The target, a PRC-barrel domain-containing protein from Archaeoglobi (possibly one domain of it): MEMICKFVVKDGKIIGESIDVFENNLIVKSGSDFIGIPLESVVEVDKERITVKDFDESLAKEVGKKWMVEKSKPVSLEELEKMGL

The starting binder, a 121-residue nanobody: QVQLQESGGGLVQAGGSLRLSCTYSGQTLFITQVGWFRQAPGKERETVATILQLSGETQYADAVKGRFTISRDNAKDTVYLEMNSLKPEDTAVYYCASRSLGSAARYEVNWGQGTQVTVSS

Predicted starting complex, target first:
């Protein structure tokens, strides 16, 4: 079941777009922010949408920050050259 | 996709200075790392300097430490390479490259076209 590139809906409102799954969280781009919603909060997935129930918004923001740090970890100068060539 | 354009290259006397610019545009989730690279005639491309988007941490090749500075201006979507105390051996085509997350959170690497730097003795 595809979990990314879908509108994420809470209480009938679109809150963002799903972009990744990370450590049992759905990563959602909401405006310029990234948040992580626990997969246990997902109640329905269809072709274009993921419906979520209530979740801890403060924790979701912290998960989003953790995800950004993980995705931004440096590669060595040698590794970067290899990836670019 | 991210598109990159270098500028600021040229001819300069040994001991002189130049500032290169790398302006990026296009669609991406975010850029994770930007680097400057160079290739002299008959040589392999080599890393000059890199900067991490999130932390701002920088890394430099030994040959340029103390002479070159990488920096960025997020408001202008631009990364710079300030080159001071230039030497003839710095003569090369200079490229910028970015590592970014694209759609579906896949890493992508994109390169600019290059800008010539020539340091005369």
């Amino acid at each position: 079941m595809e979990m990314i590139c879908k509108f994420v809906v809470k209480d009938g409102k679109i809150i963002g777009e799903s972009i990744d799954v990370f450590e049992n969280n759905l990563i959602v781009k909401s405006g310029s922010d990234f948040i992580g919603i626990p997969l246990e909060s997902v109640v329905e997935v269809d072709k274009e949408r993921i419906t979520v129930k209530d979740f801890d918004e403060s924790l979701a923001k912290e998960v989003g920050k953790k995800w950004m740090v993980e995705k931004s970890k440096p590669v060595s100068l040698e590794e970067l050259e290899k990836m670019g060539l | 996709q991210v598109q990159l354009q270098e500028s600021g290259g040229g001819l300069v006397q040994a001991g002189g200075s130049l500032r290169l610019s790398c302006t990026y545009s296009g669609q991406t989730l975010f850029i994770t790392q930007v680097g400057w690279f160079r290739q002299a005639p008959g040589k392999e491309r080599e890393t000059v300097a890199t900067i991490l988007q999130l932390s701002g941490e920088t890394q430099y090749a030994d040959a340029v430490k103390g002479r070159f500075t990488i920096s960025r201006d997020n408001a202008k979507d631009t990364v710079y390479l300030e080159m001071n105390s230039l030497k003839p051996e710095d003569t090369a085509v200079y490229y910028c490259a970015s590592r970014s997350l694209g759609s579906a959170a896949r890493y992508e690497v994109n390169w600019g076209q290059g800008t010539q730097v020539t340091v005369s003795s």

The site is largely hydrophobic. The nanobody's CDR loops meet the target's strand residues Ile19, Asp20 and Phe34, its helix from Trp67 to Ser72, and the loop holding Pro74 and Val75. CDR2, CDR3 and the framework also cover a second target helix, around Leu77 and Leu80.

All structures and binding effects described here are computed, not measured. Numbering runs sequentially along each chain, without an antibody scheme. Each variant is compared with the baseline, the best design up to that point.

## Leu29Ala

Leu29, in the binder's CDR1, packs against the target's Ile19. Binding after Leu29Ala is predicted to be much weaker, and the model cannot place the variant with confidence. Alanine probably leaves a gap where leucine reached the hydrophobic strand.

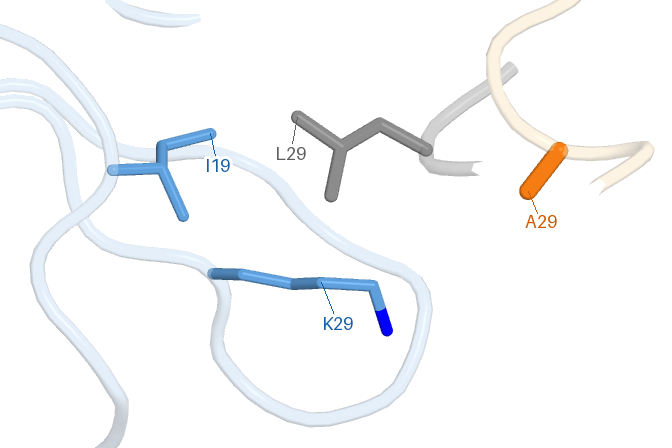
Leu29Ala laid onto the baseline pose near target Ile19 and Lys29, with the old side chain gray, the new one orange and target residues blue. Only one of the repeated predictions is pictured each time, with dashes for its possible hydrogen bonds; the text follows the consensus of the predictions, so the two can differ.

## Arg99Glu/Ala105Glu

In CDR3, Arg99 lies against the target's Val75, Leu80 and Met83, and Ala105 against its Asp20. With both replaced by glutamate, predicted binding is greatly diminished and no reliable pose emerges. One carboxylate would face hydrophobic residues and the other a like charge, so either could be responsible.

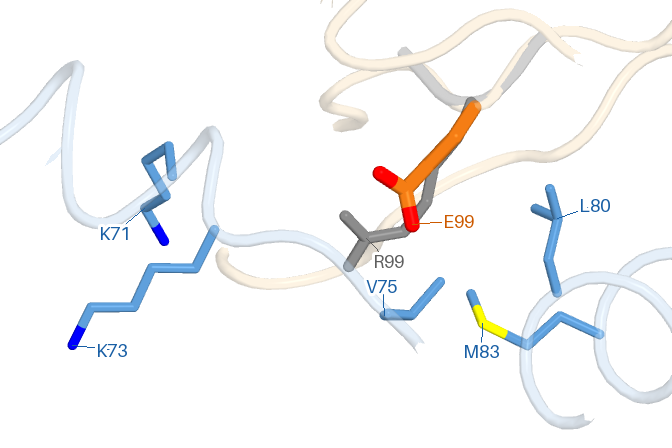
Arg99Glu laid onto the baseline pose, with target Val75, Leu80 and Met83.

## Leu54Tyr/Gln59Ile

This variant changes CDR2 twice. Leu54 sits on the target's Met68, Val69 and Ser72, while Gln59 has no steady contact. Computed for Leu54Tyr/Gln59Ile: much weaker binding, with an uncertain pose. Tyrosine may be too bulky for the helix surface, but its effect cannot be separated from the isoleucine's.

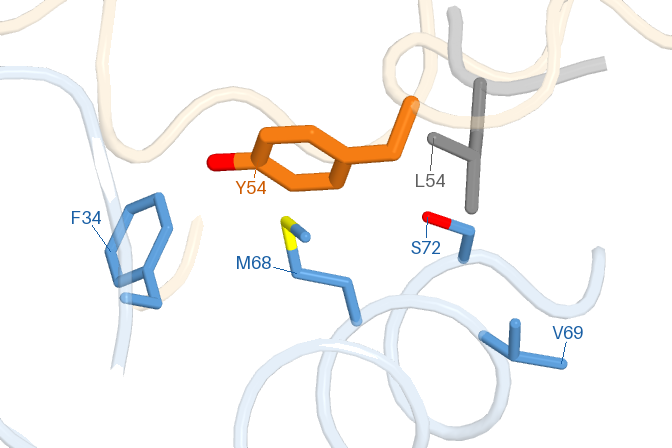
Leu54Tyr beside target Met68, Val69 and Ser72.

## Tyr107Phe

Tyr107 of CDR3 packs on the target's Lys71 and hydrogen-bonds to its backbone. Binding after Tyr107Phe is predicted to be weaker, and the complex is no longer modelled confidently. Only the hydroxyl has gone, which suggests that its hydrogen bond helps hold the loop against the helix.

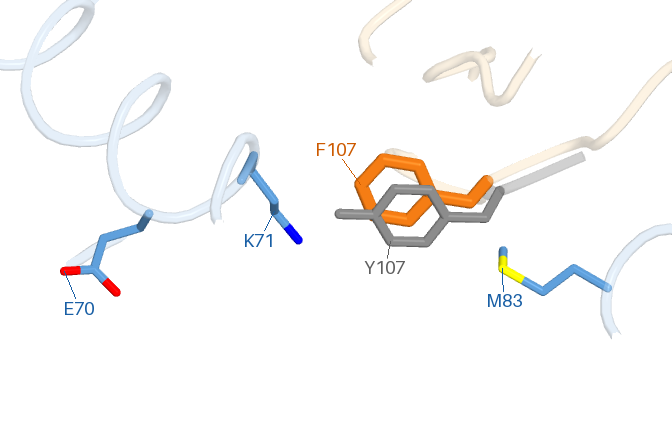
Tyr107Phe with target Glu70, Lys71 and Met83.

## Phe30Tyr

Here the replacement adds a hydroxyl to Phe30, a CDR1 residue resting on the target's Phe34 and Trp67. Predicted binding is sharply diminished, with no dependable pose. This hydrophobic spot may lack room for the longer side chain, or a partner for its polar tip.

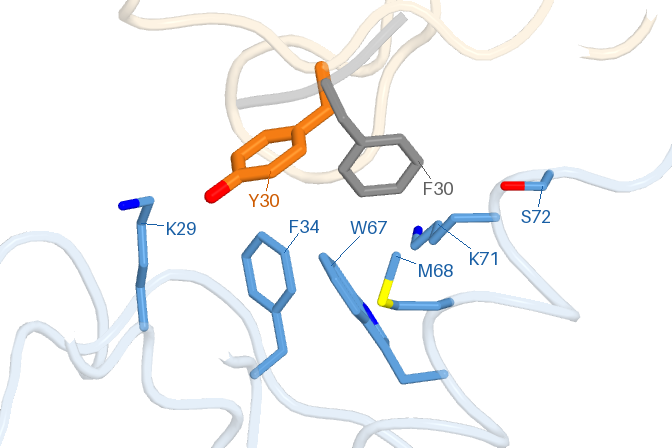
Phe30Tyr laid onto the baseline pose, near target Phe34, Trp67 and Met68.

## Ala104Val

Ala104 in CDR3 only grazes the target's Ile4 and Ile19. Computed for Ala104Val: far weaker binding, and no convincing placement. A larger hydrophobic residue looks reasonable beside isoleucines, but valine branches right next to the backbone, where it may crowd the interface or distort the loop.

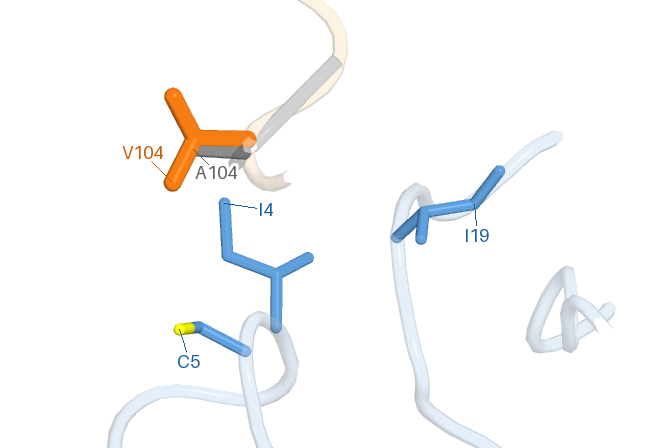
Ala104Val beside target Ile4, Cys5 and Ile19.

## Phe30Gln/Tyr107Val

The binder's Phe30 contacts target Phe34 and Trp67, and its Tyr107 holds target Lys71. Binding after Phe30Gln/Tyr107Val is expected to be much weaker, and the pose is unresolved. Glutamine brings a polar group to a hydrophobic patch, while valine supplies neither ring nor hydroxyl. Both plausibly contribute.

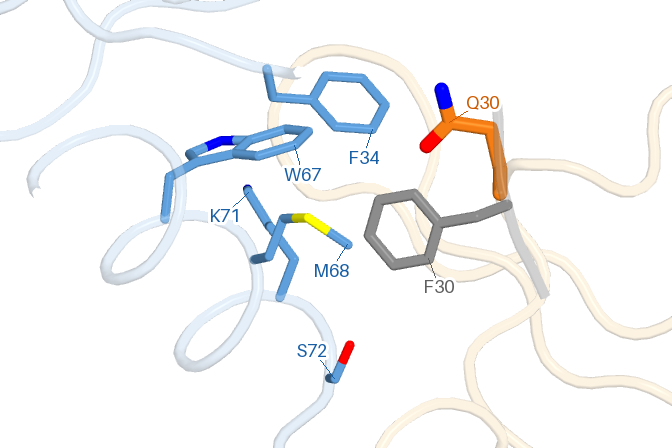
Phe30Gln laid onto the baseline pose, near target Phe34, Trp67 and Met68.

## Leu54Ile

This variant swaps the binder's Leu54, on target Met68, Val69 and Ser72, for its isomer. Modelled binding is diminished by Leu54Ile, and the pose becomes uncertain. Since size and hydrophobicity hardly change, the helix surface seems to favor leucine's particular shape.

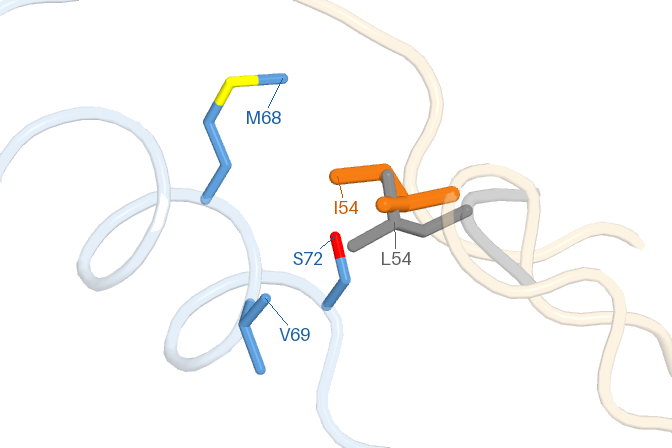
Leu54Ile against target Met68, Val69 and Ser72.

## Tyr107Asp

Aspartate now replaces the binder's Tyr107, which packs and hydrogen-bonds at target Lys71. Computed for Tyr107Asp: much weaker binding, without a trustworthy pose. A nearby lysine does not guarantee a useful salt bridge. Aspartate is probably too short to reproduce the packing, and it cannot normally donate a hydrogen bond to a backbone carbonyl.

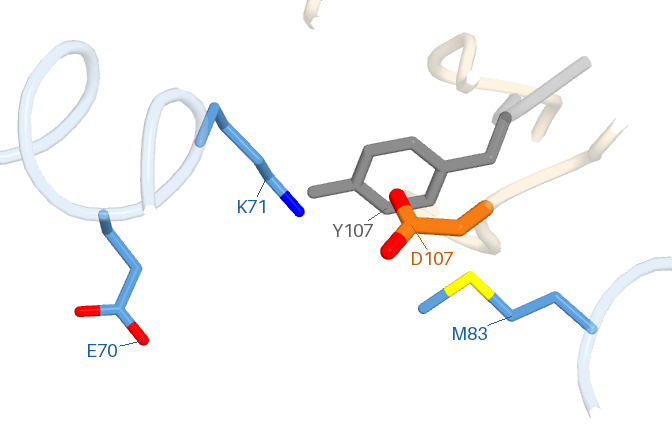
Tyr107Asp with target Glu70, Lys71 and Met83.

## Ala104Arg

The binder's Ala104, in light contact with target Ile4 and Ile19, becomes arginine. Binding after Ala104Arg is predicted to be stronger. Arg104 forms a salt bridge with the target's Glu2 and packs on its Cys5, and the binder's Leu29 gains contact with target Phe34.

Unlike valine, arginine is slim near the backbone, which likely lets it thread past the hydrophobic residues and carry its charge to the glutamate. This variant becomes the baseline.

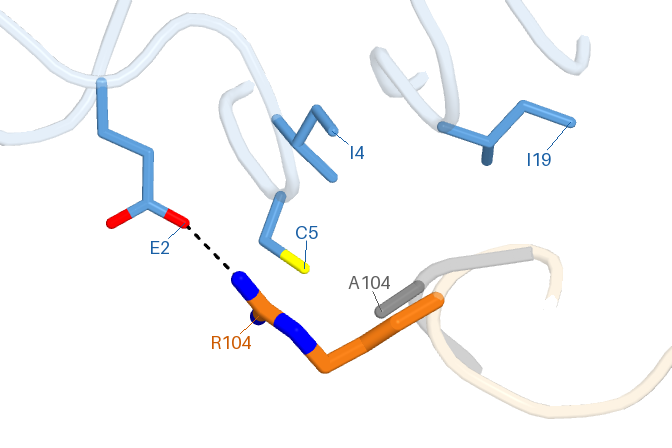
Ala104Arg with target Glu2, Ile4, Cys5 and Ile19.

## Leu52Tyr

Leu52 in CDR2 packs on the target's Pro74, and here tyrosine takes its place. Predicted binding is greatly diminished, and no clear pose is found. Aromatic rings often pack well on proline, so the old contact does not explain this. The ring may fit poorly among its current neighbors.

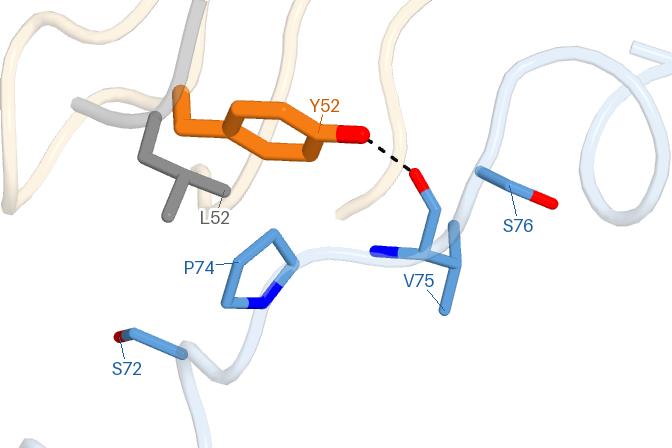
Leu52Tyr near target Ser72, Pro74, Val75 and Ser76.

## Gln33Leu/Leu52Tyr

The same tyrosine, replacing Leu52 on target Pro74, now comes with a change in CDR1, where Gln33 hydrogen-bonds to the backbone of target Val75. Computed for Gln33Leu/Leu52Tyr: tighter binding.

Leu33 packs on the target's Leu80, while Tyr52 keeps the Pro74 contact and hydrogen-bonds to the Val75 backbone. The binder's Arg99 loses contact with target Val75, and its Trp111 with target Gly84.

Gln33 and Tyr52 may compete for the same stretch of backbone. Leucine would vacate it and add hydrophobic packing, explaining why tyrosine helps only in the pair. Gln33Leu is not tested alone, and both replacements join Arg104 in the baseline.

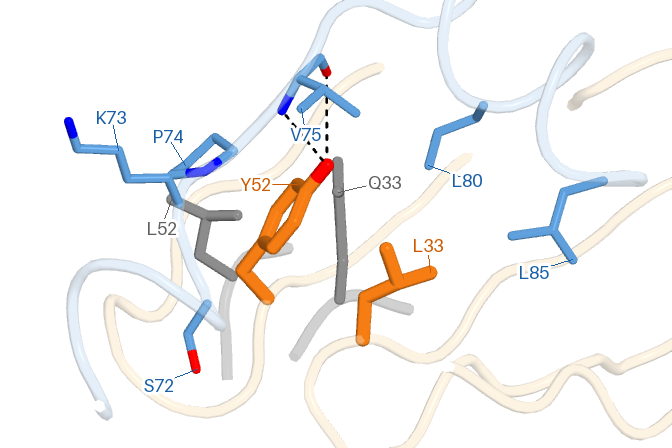
Gln33Leu and Leu52Tyr with target Pro74, Val75 and Leu80.

## Phe30Trp

In this baseline, the binder's Phe30 touches target Phe34, Trp67 and Met68. Binding after Phe30Trp is predicted to be much weaker. Trp30 keeps Phe34 but trades the helix contacts for the target's Lys29 and Ser32. The binder's Leu101 picks up target Met68, while its Leu29 and Thr47 lose target Lys29 and Leu77, respectively. The larger ring seems not to fit against the helix, and may shift the whole binder.

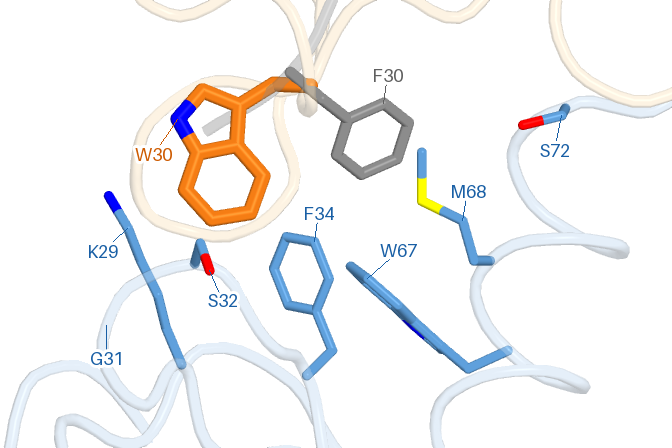
Phe30Trp among target Lys29, Ser32, Phe34, Trp67 and Met68.

## Phe30Leu

Here leucine is examined in place of the binder's Phe30, on target Phe34, Trp67 and Met68. Predicted binding is enhanced by it. Leu30 packs only on Met68, so the contacts alone do not account for the gain. Taken with the tyrosine and tryptophan results, it suggests a tight space where a smaller nonpolar side chain sits more easily. Leu30 is carried forward.

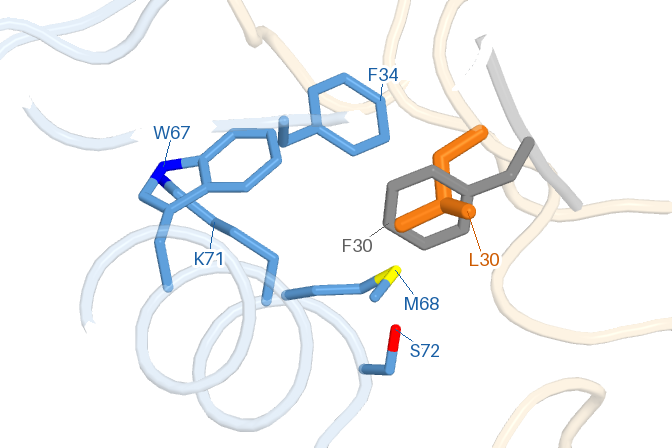
Phe30Leu with target Phe34, Trp67 and Met68.

## Arg104Ile/Ala105Leu

The binder's Arg104 pairs with target Glu2 and packs on Ile4 and Cys5, while its Ala105 touches target Asp20. Computed for Arg104Ile/Ala105Leu: far weaker binding, with no settled pose. Isoleucine cannot form the salt bridge and branches early like valine, and leucine may crowd Asp20. Their separate costs are unknown.

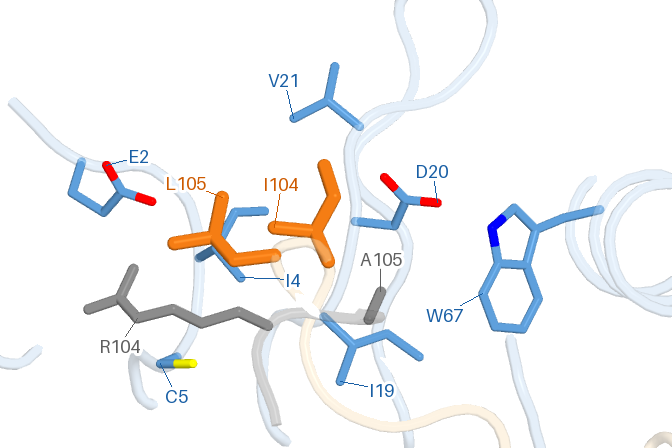
Arg104Ile/Ala105Leu near target Glu2, Ile4, Cys5 and Asp20.

## Tyr52Phe

The binder's Tyr52 packs on target Lys73 and Pro74 and hydrogen-bonds to the Val75 backbone. Binding after Tyr52Phe is predicted to be weaker. Phe52 packs on Pro74 and Val75 but cannot make the hydrogen bond, and the binder's Leu33 loses target Leu80. The hydroxyl apparently earns its place once position 33 is leucine, so Tyr52 stays.

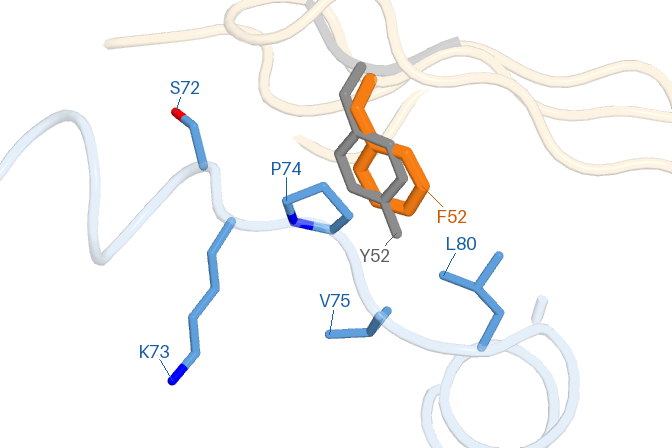
Tyr52Phe beside target Lys73, Pro74, Val75 and Leu80.

## What this target wants

The best design carries Phe30Leu/Gln33Leu/Leu52Tyr/Ala104Arg. It is predicted to bind much more strongly than the start, with a confidently modelled interface.

Its sequence: QVQLQESGGGLVQAGGSLRLSCTYSGQTLLITLVGWFRQAPGKERETVATIYQLSGETQYADAVKGRFTISRDNAKDTVYLEMNSLKPEDTAVYYCASRSLGSRARYEVNWGQGTQVTVSS

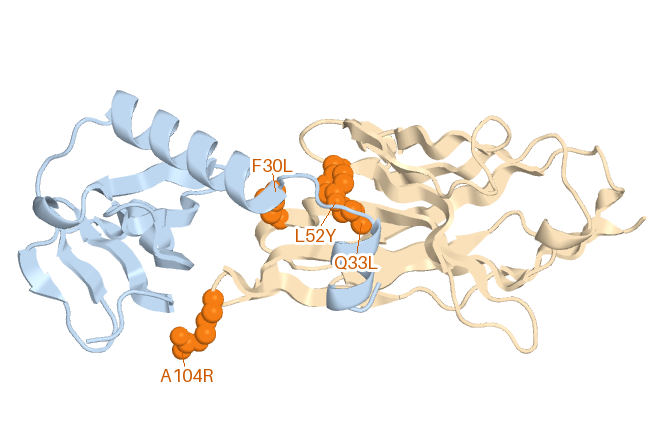
The final complex, with the target pale blue, the binder pale orange and side chains that differ from the start as orange spheres.

The predictions favor closely fitted, medium-sized hydrophobic residues on the binder: Leu29 on target Ile19, Leu30 on target Met68, and Leu54 on target Met68, Val69 and Ser72. They disfavor shrinking position 29 to alanine, enlarging 30 to tyrosine or tryptophan, and even switching 54 to isoleucine.

They also favor tyrosines that both pack and reach the target's backbone, Tyr107 at Lys71 and Tyr52 at Val75. Phenylalanine is a poorer choice at either. Tyr52 is favored together with Leu33, which covers target Leu80, and disfavored alongside Gln33.

At binder position 104, the preference is for a long, positive side chain that reaches target Glu2, and against early branching. Aspartate at 107 is best avoided. Keeping Arg99 and a small residue at 105 looks prudent, though those positions change only in double variants. The binder's Leu101 on target Trp67 and Lys71, and its framework contacts with target Leu77 and Leu85, also support the modelled interface, but their preferences remain untested.